The target is an anti-sigma factor antagonist from Streptosporangiales.

Target sequence: MTLIDTAPLGGATASAPAGSALTLIHLCGDIDIFTTSQLRQRLLDALDYSTGLLVLNLSQVTFCGAGGLGVLIGVQGRARARGITLALTGVPLRVARLLRITGLDRRLPIMA

Starting nanobody, numbered sequentially along the chain: QVQLQESGGGLVQPGGSLRLSCAASGFTFDNYLDSWVRQAPGEGREWVSSIDSRSGSTYYADSVKGRFTIARDNVKNTLYLLMDSLKSDDTAVYYCARMELDYNDRISWGQGTQVTVSS

The predicted pose of the binder on its target:
Amino acid sequence: MTLIDTAPLGGATASAPAGSALTLIHLCGDIDIFTTSQLRQRLLDALDYSTGLLVLNLSQVTFCGAGGLGVLIGVQGRARARGITLALTGVPLRVARLLRITGLDRRLPIMA
Amino acid sequence: QVQLQESGGGLVQPGGSLRLSCAASGFTFDNYLDSWVRQAPGEGREWVSSIDSRSGSTYYADSVKGRFTIARDNVKNTLYLLMDSLKSDDTAVYYCARMELDYNDRISWGQGTQVTVSS
Repeated sequence: MTLIDTAPLGGATASAPAGSALTLIHLCGDIDIFTTSQLRQRLLDALDYSTGLLVLNLSQVTFCGAGGLGVLIGVQGRARARGITLALTGVPLRVARLLRITGLDRRLPIMA
Repeated sequence: QVQLQESGGGLVQPGGSLRLSCAASGFTFDNYLDSWVRQAPGEGREWVSSIDSRSGSTYYADSVKGRFTIARDNVKNTLYLLMDSLKSDDTAVYYCARMELDYNDRISWGQGTQVTVSS
């Protein structure tokens, strides 16, 4: 899943470029030591683009190891520093368990 | 194929209050995030607030916390933004949006309603 951003709502021509106030990123597959660098870069790029709410949809994530949680913690810190709210949705049971163990479930919104 | 229509905008004095409505019609699956986003003249769009359709959990940008309240009437399929203690910085076109979360990644937008805070 790629970033979803809305084009300017009424015009054929946008006046100035703007970041995305609502961003949805759909993650899929395994989040492990082989993919965490790509995930981190993708999320940091999304933060450079986002101006408000960044939602990560985890419904197609098949595995998330401790390294993946480390990425989320680091990105959450950067999002907070920029005034961007990072939220998760579609969290598989196994990942939800890891979020609870680490306490990350108390530090960022998890949506149904 | 959800359609969103905002209403309730207008001219209000600083310190005043206003309630925006966003009526939804058409079909949506039941897992979505409803949001208000605003755009001041010459600026990018700024997220204001969101509410989760299943949990009812609410989220606010720091610039509006304590002054704005998002709410949803599921019977009327209508999203609200209650704006109190309005400031000139709140002047913008306010849009509602629905982000579908389960079977597609569609974001549907309303056409916007103008809020002007001016003496």

Every structure and binding outcome here came from a computed prediction of the interface, and none was measured.

## Variant 1: Asn31→Leu

Asn31, in the binder's CDR1, hydrogen-bonded to the backbone of target Ala112. The Asn31→Leu variant was predicted to bind about as tightly as the start, which remained the working design. Leucine only grazed Ala112, and binder Trp47 lost contact with target Ala21. The hydrogen bond apparently contributed little.

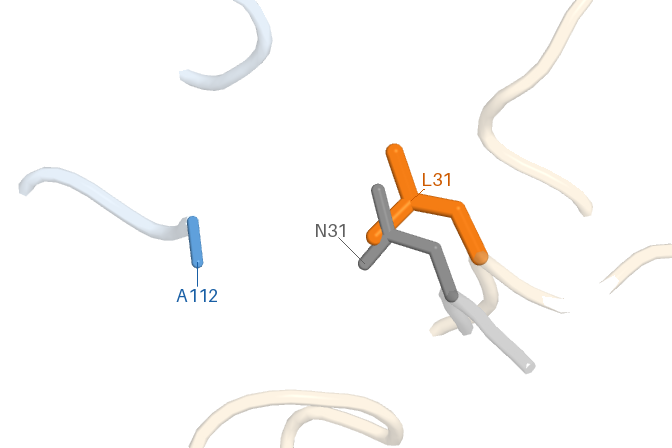
Asn31→Leu beside target Ala112, with the old side chain in gray, the new one in orange and the target in blue. These views use one predicted model apiece and draw its polar contacts as dashes; the text counts only contacts that most of the models share.

## Variant 2: Leu33→Gln

Leu33 in CDR1 packed against target Met111. Leu33→Gln was a large loss for predicted binding and was dropped. The variant could not be placed reliably on the target, but a polar amide probably suited this hydrophobic spot poorly.

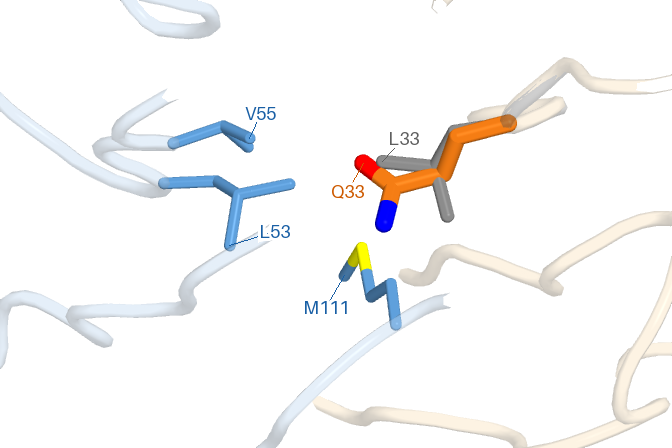
Leu33→Gln laid onto the earlier pose, with target Leu53, Val55 and Met111.

## Variant 3: Asn104→Pro

Asn104 in CDR3 had no consistent contact with the target. Asn104→Pro improved modelled target engagement and entered the working design. The pose shifted, and proline rested against target His26. Binder Met99 gained target Leu22, while binder Asp105 left target Leu24. Proline may have helped both by supplying a ring to pack with and by stiffening the loop.

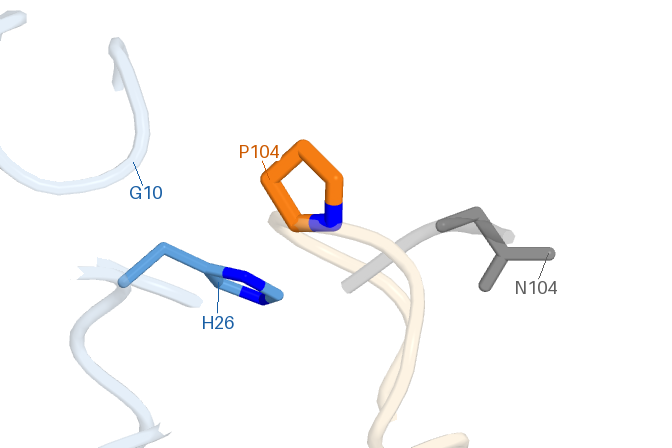
Asn104→Pro near target Gly10 and His26, with the old binder laid onto the new pose.

## Variant 4: Leu101→Glu

Leu101 in CDR3 lay against target Thr89, and its backbone hydrogen-bonded to target Asn57. With Leu101→Glu, the binder was predicted to bind far more weakly than the working design, so leucine stayed. No dependable pose emerged. The cost of burying a charge against the target's strands is a plausible cause.

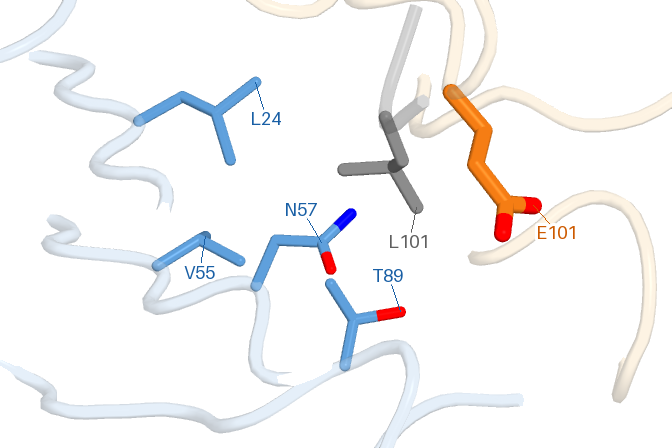
Leu101→Glu laid onto the earlier pose, with target Leu24, Val55, Asn57 and Thr89.

## Variant 5: Asp102→Arg/Asp105→Gly

In CDR3, Asp102 brushed target His26 and Asn57, and Asp105 brushed target Gly10. The predicted affinity conferred by Asp102→Arg/Asp105→Gly exceeded that of the working design, and both mutations were kept.

The new residues made only light contact, Arg102 with the same partners and Gly105 with target His26. In a shifted pose, however, binder Tyr103 packed against His26 and the backbone of binder Pro104 hydrogen-bonded to it, while binder Leu101 lost its bond to target Asn57. The benefit may have come from reseating the loop, though neither mutation was tested alone.

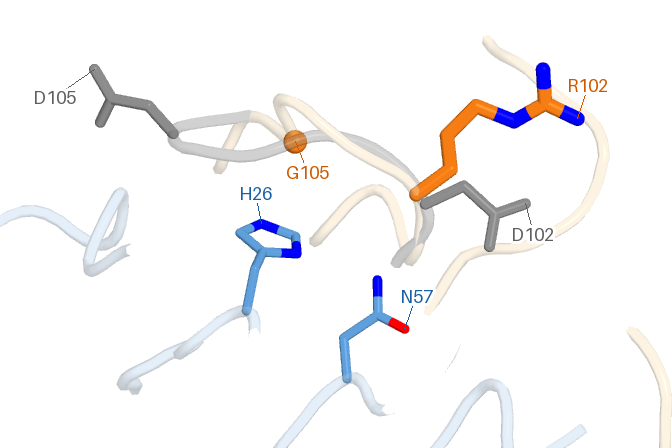
Asp102→Arg/Asp105→Gly near target His26 and Asn57, with the old binder laid onto the new pose.

## Variant 6: Ser35→Ile

Ser35 in CDR1 sat against target Leu22. Computationally, the binder carrying Ser35→Ile bound less favorably than the working design and was set aside. Isoleucine still met Leu22, but the pose moved, and the backbone bond to target His26 passed from binder Pro104 to Arg102. The larger, branched side chain may have crowded the site.

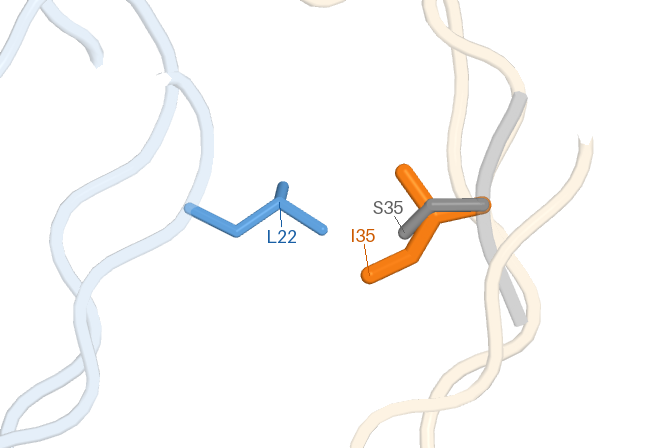
Ser35→Ile beside target Leu22.

## Variant 7: Ser55→Val/Ile107→Trp

Ser55 in CDR2 grazed target Ala112, and Ile107 in CDR3 contacted target Pro8 and Leu22. The complex with the Ser55→Val/Ile107→Trp variant was predicted to be less tight, leaving the working design unchanged. Valine packed against Ala112 and tryptophan against Leu22, but binder Asp52 lost its bond to Ala112, and binder Met99 lost target Leu22 and Val55. Either larger side chain could have disturbed its neighbors.

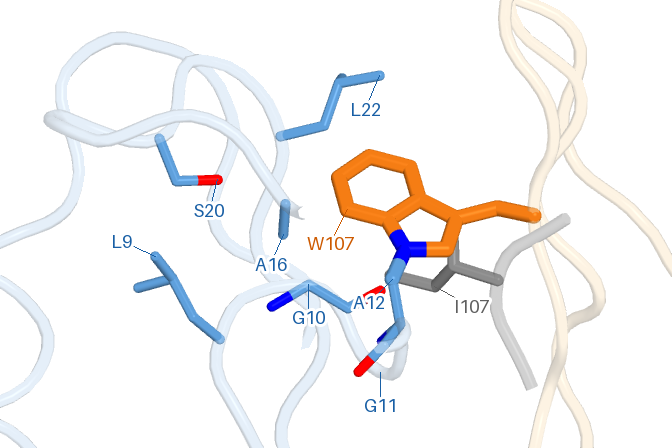
Ile107→Trp with nearby target residues, including Leu9, Ser20 and Leu22.

## Variant 8: Asn31→Thr

By now, binder Asn31 only skimmed target Ala112. Asn31→Thr was about neutral for predicted binding and was not adopted. Threonine made no stable contact, consistent with a peripheral position. Elsewhere, binder Leu101 regained its backbone bond to target Asn57, and binder Arg54 left Ala112.

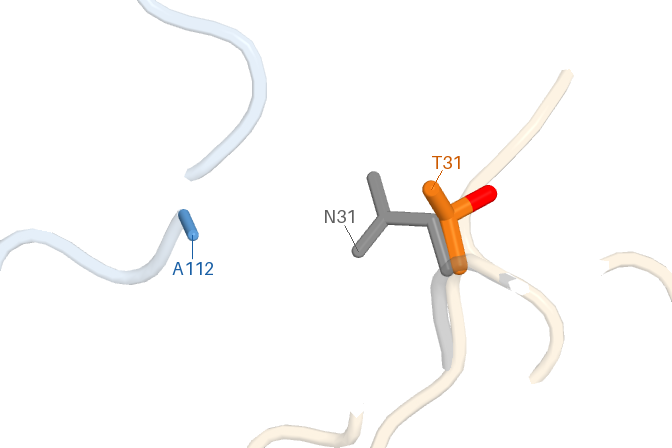
Asn31→Thr near target Ala112.

## Variant 9: Leu33→Val

Binder Leu33 still rested on target Met111. Leu33→Val reduced modelled engagement relative to the working design, so leucine was retained. Valine also packed against Met111, so the contacts did not explain the loss. Its shorter side chain may have filled the space less well.

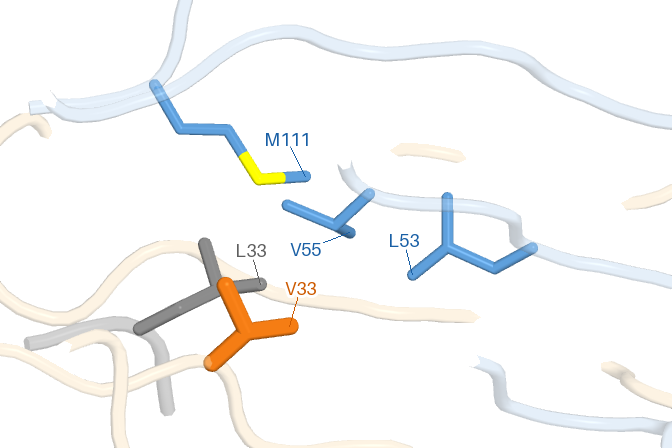
Leu33→Val with target Leu53, Val55 and Met111.

## Variant 10: Asn31→Leu/Pro104→Tyr

Binder Asn31 lightly touched target Ala112, and the backbone of binder Pro104 bonded to target His26. The Asn31→Leu/Pro104→Tyr binder was predicted to bind more weakly than the working design and was dropped. Leucine packed against Ala112, while tyrosine met target Ile4 and lacked the His26 bond. Binder Tyr103 gained target Gln60, and binder Met99 lost target Leu22. Losing proline was the likelier cause, since Asn31→Leu alone had been neutral, albeit in an earlier background.

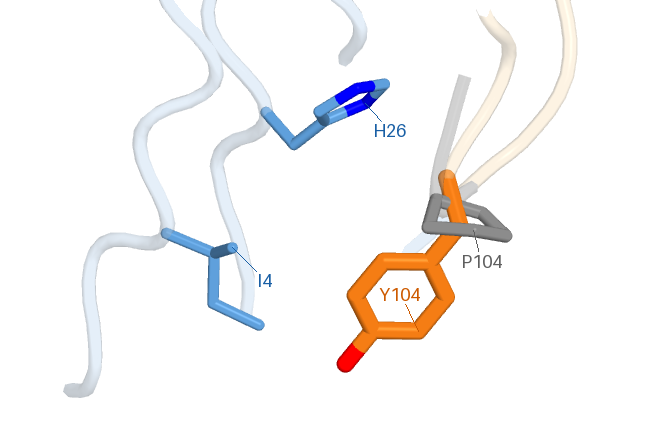
Pro104→Tyr with target Ile4 and His26.

## Variant 11: Asp52→Pro

Asp52 in CDR2 hydrogen-bonded to the backbone of target Ala112. The computed affinity with Asp52→Pro exceeded that of the working design, and the mutation was carried forward.

Proline packed against target Met111 and Ala112. Binder Trp47 also reached Met111, and binder Tyr59 bonded to the backbone of target Ile110. Binder Arg54 left Ala112, and the bond to target His26 moved from binder Pro104 to Arg102. The target's nonpolar terminal side chains seemed to suit a hydrophobic partner better than a carboxylate.

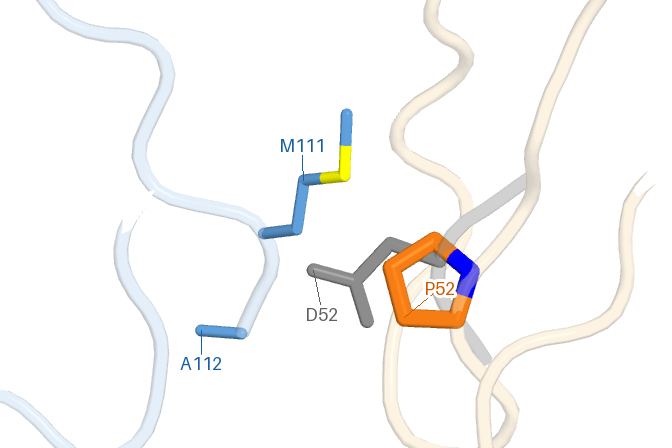
Asp52→Pro beside target Met111 and Ala112.

## Variant 12: Leu33→Phe/Ser55→Phe

Binder Leu33 contacted target Met111, while binder Ser55 just reached target Ala112. In the computed complex, the Leu33→Phe/Ser55→Phe binder bound less favorably than the working design, and neither mutation was kept.

Phe33 packed against target Val55 and Met111, and Phe55 only grazed Ala112. Binder Trp47 and Pro52 both lost Met111, with Trp47 gaining target Leu22. CDR3 traded its bond to target His26 for one to Asn57. The ring at position 33 may have displaced its neighbors, though its effect was not isolated.

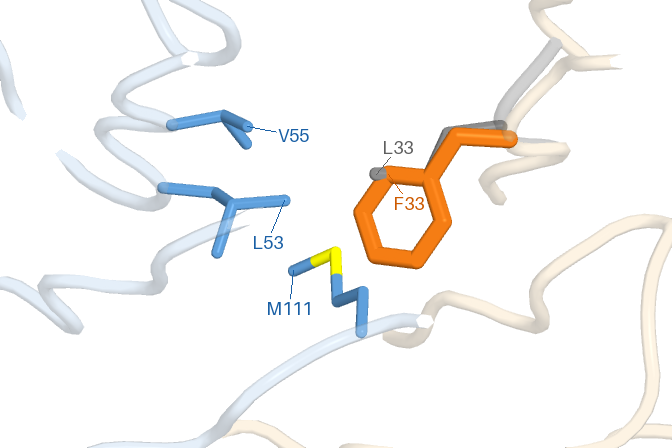
Leu33→Phe with target Leu53, Val55 and Met111.

## Variant 13: Leu33→Tyr

This time binder Leu33, still against target Met111, changed alone. The Leu33→Tyr complex was predicted to be less tight than that of the working design, and leucine stayed.

Tyrosine packed against target Val55 and Met111 and hydrogen-bonded to target Thr89 and the Met111 backbone. Binder Tyr59 gained a bond to the backbone of target Ala112 but lost target Pro109. Binder Trp47 and Pro52 again lost Met111, suggesting that the new bonds did not repay the disrupted packing.

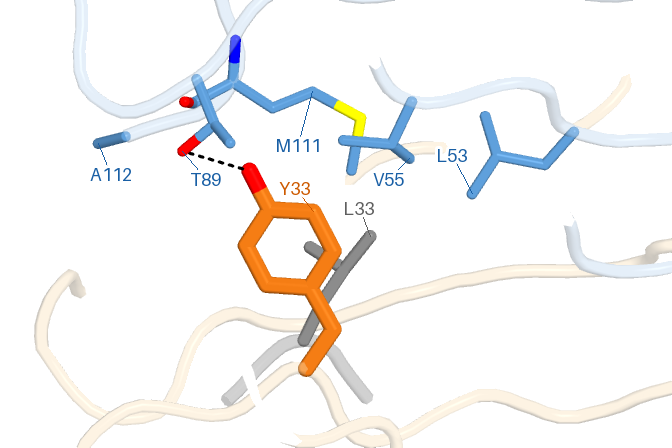
Leu33→Tyr with target Leu53, Val55, Thr89, Met111 and Ala112.

## Variant 14: Pro52→Phe/Tyr59→Leu

In CDR2, Pro52 contacted target Met111 and Ala112, while Tyr59 lay against target Pro109 and Met111 and bonded to the Ile110 backbone. Pro52→Phe/Tyr59→Leu was a gain for predicted binding and became the working design.

In a shifted pose, both new residues touched Met111, with Phe52 also reaching target Thr89 and Leu59 reaching target Leu53. Binder Trp47 exchanged Met111 for target Ala21 and Leu22, and binder Ser55 settled against Ala112. Binder Leu33 lost Met111, and binder Arg45 lost its backbone bond to target Thr51. Extending hydrophobic packing onto the target's strands probably outweighed these losses, with the credit belonging to the pair.

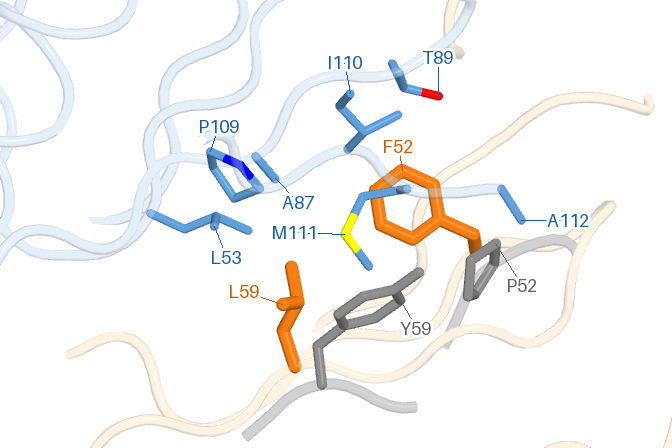
Pro52→Phe/Tyr59→Leu with target residues including Leu53, Thr89, Met111 and Ala112.

## Variant 15: Ser57→Gly/Ile107→Phe

Ser57 in CDR2 skimmed target Met111 and Ala112, and binder Ile107 now lay against target Leu9. With Ser57→Gly/Ile107→Phe, modelled engagement was comparable to that of the working design, which was retained. The pose shifted, glycine grazed Met111, and phenylalanine met target Leu22. One hydrophobic contact may simply have replaced another.

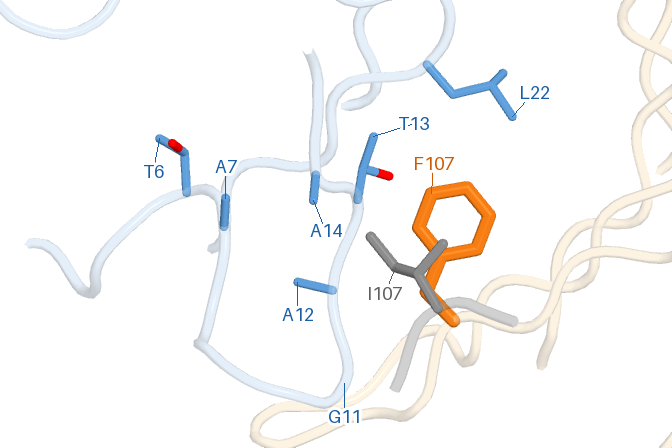
Ile107→Phe with target residues including Thr6, Ala12 and Leu22.

## Variant 16: Phe52→Ser/Leu59→Tyr

Binder Phe52 packed against target Thr89 and Met111, and binder Leu59 against target Leu53 and Met111. The Phe52→Ser/Leu59→Tyr binder was predicted to bind far more weakly than the working design and was discarded.

The pose moved, and both new residues hydrogen-bonded to the backbone of target Ala112. Binder Tyr59, Leu33 and Trp47 contacted Met111, Trp47 left target Ala21, and binder Met99 gained target Leu22. Neither mutated position reached the strands any longer, a loss that the added bonds apparently could not offset.

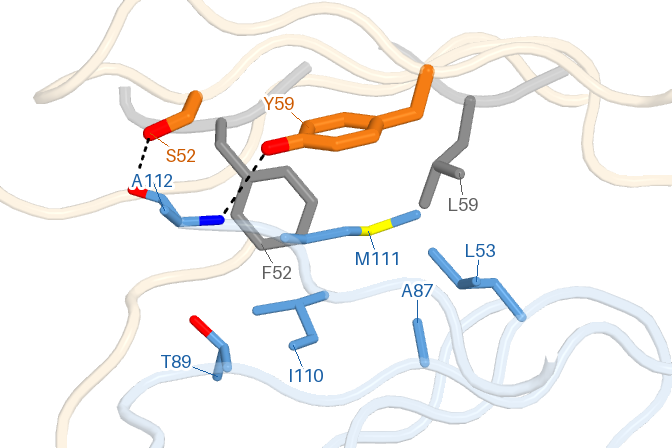
Phe52→Ser/Leu59→Tyr with target residues including Leu53, Thr89, Met111 and Ala112.

## The resulting design

Variant 14 was the best overall, with a confidently modelled interface and far better predicted binding than the start. It carried Asp52→Phe/Tyr59→Leu/Asp102→Arg/Asn104→Pro/Asp105→Gly.

Final sequence: QVQLQESGGGLVQPGGSLRLSCAASGFTFDNYLDSWVRQAPGEGREWVSSIFSRSGSTLYADSVKGRFTIARDNVKNTLYLLMDSLKSDDTAVYYCARMELRYPGRISWGQGTQVTVSS

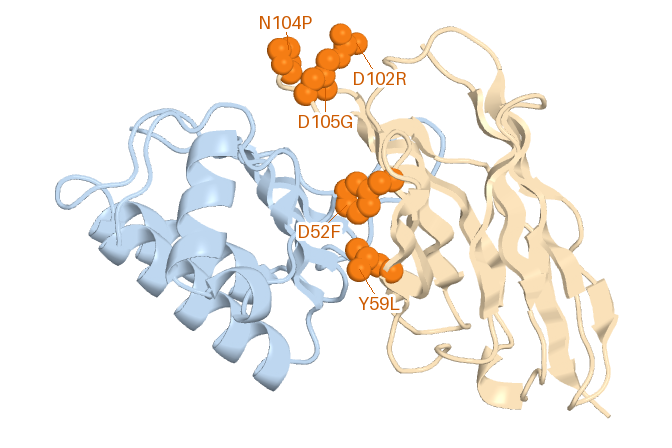
The final complex, with the target in pale blue, the binder in pale orange and side chains that differ from the start as orange spheres.

## What this target wants

The predictions favored a broad hydrophobic binder surface. Framework Val37, Trp47 and Trp109 surrounded target Leu22, with Trp47 also spanning target Ala21, Gly52, Leu53 and Thr85, though none of the three was mutated. In CDR2, the preferred pair was aromatic Phe52 with aliphatic Leu59, covering target Leu53, Thr89 and Met111.

In CDR3, nonpolar Met99 and Leu101 covered target Leu24, and Ile107 met target Leu9. Binder Tyr103 and the Arg102 backbone held target His26, in a loop that fared best with Pro104 and the Arg102/Gly105 pair. In CDR1, the predictions favored small Ser35 over isoleucine and Leu33 over every replacement tried, although those tests preceded Leu33's loss of contact with target Met111. Binder position 31 was tolerant.

The predictions argued against glutamate at binder position 101, polar, shorter or aromatic residues at 33, and Ser52 paired with Tyr59. Binder Tyr104 and Trp107 were also suspect, though each was tested only alongside another mutation. Around the target's C-terminal residues, extra hydrogen bonds appeared to be a poor trade for well-fitted hydrophobic packing.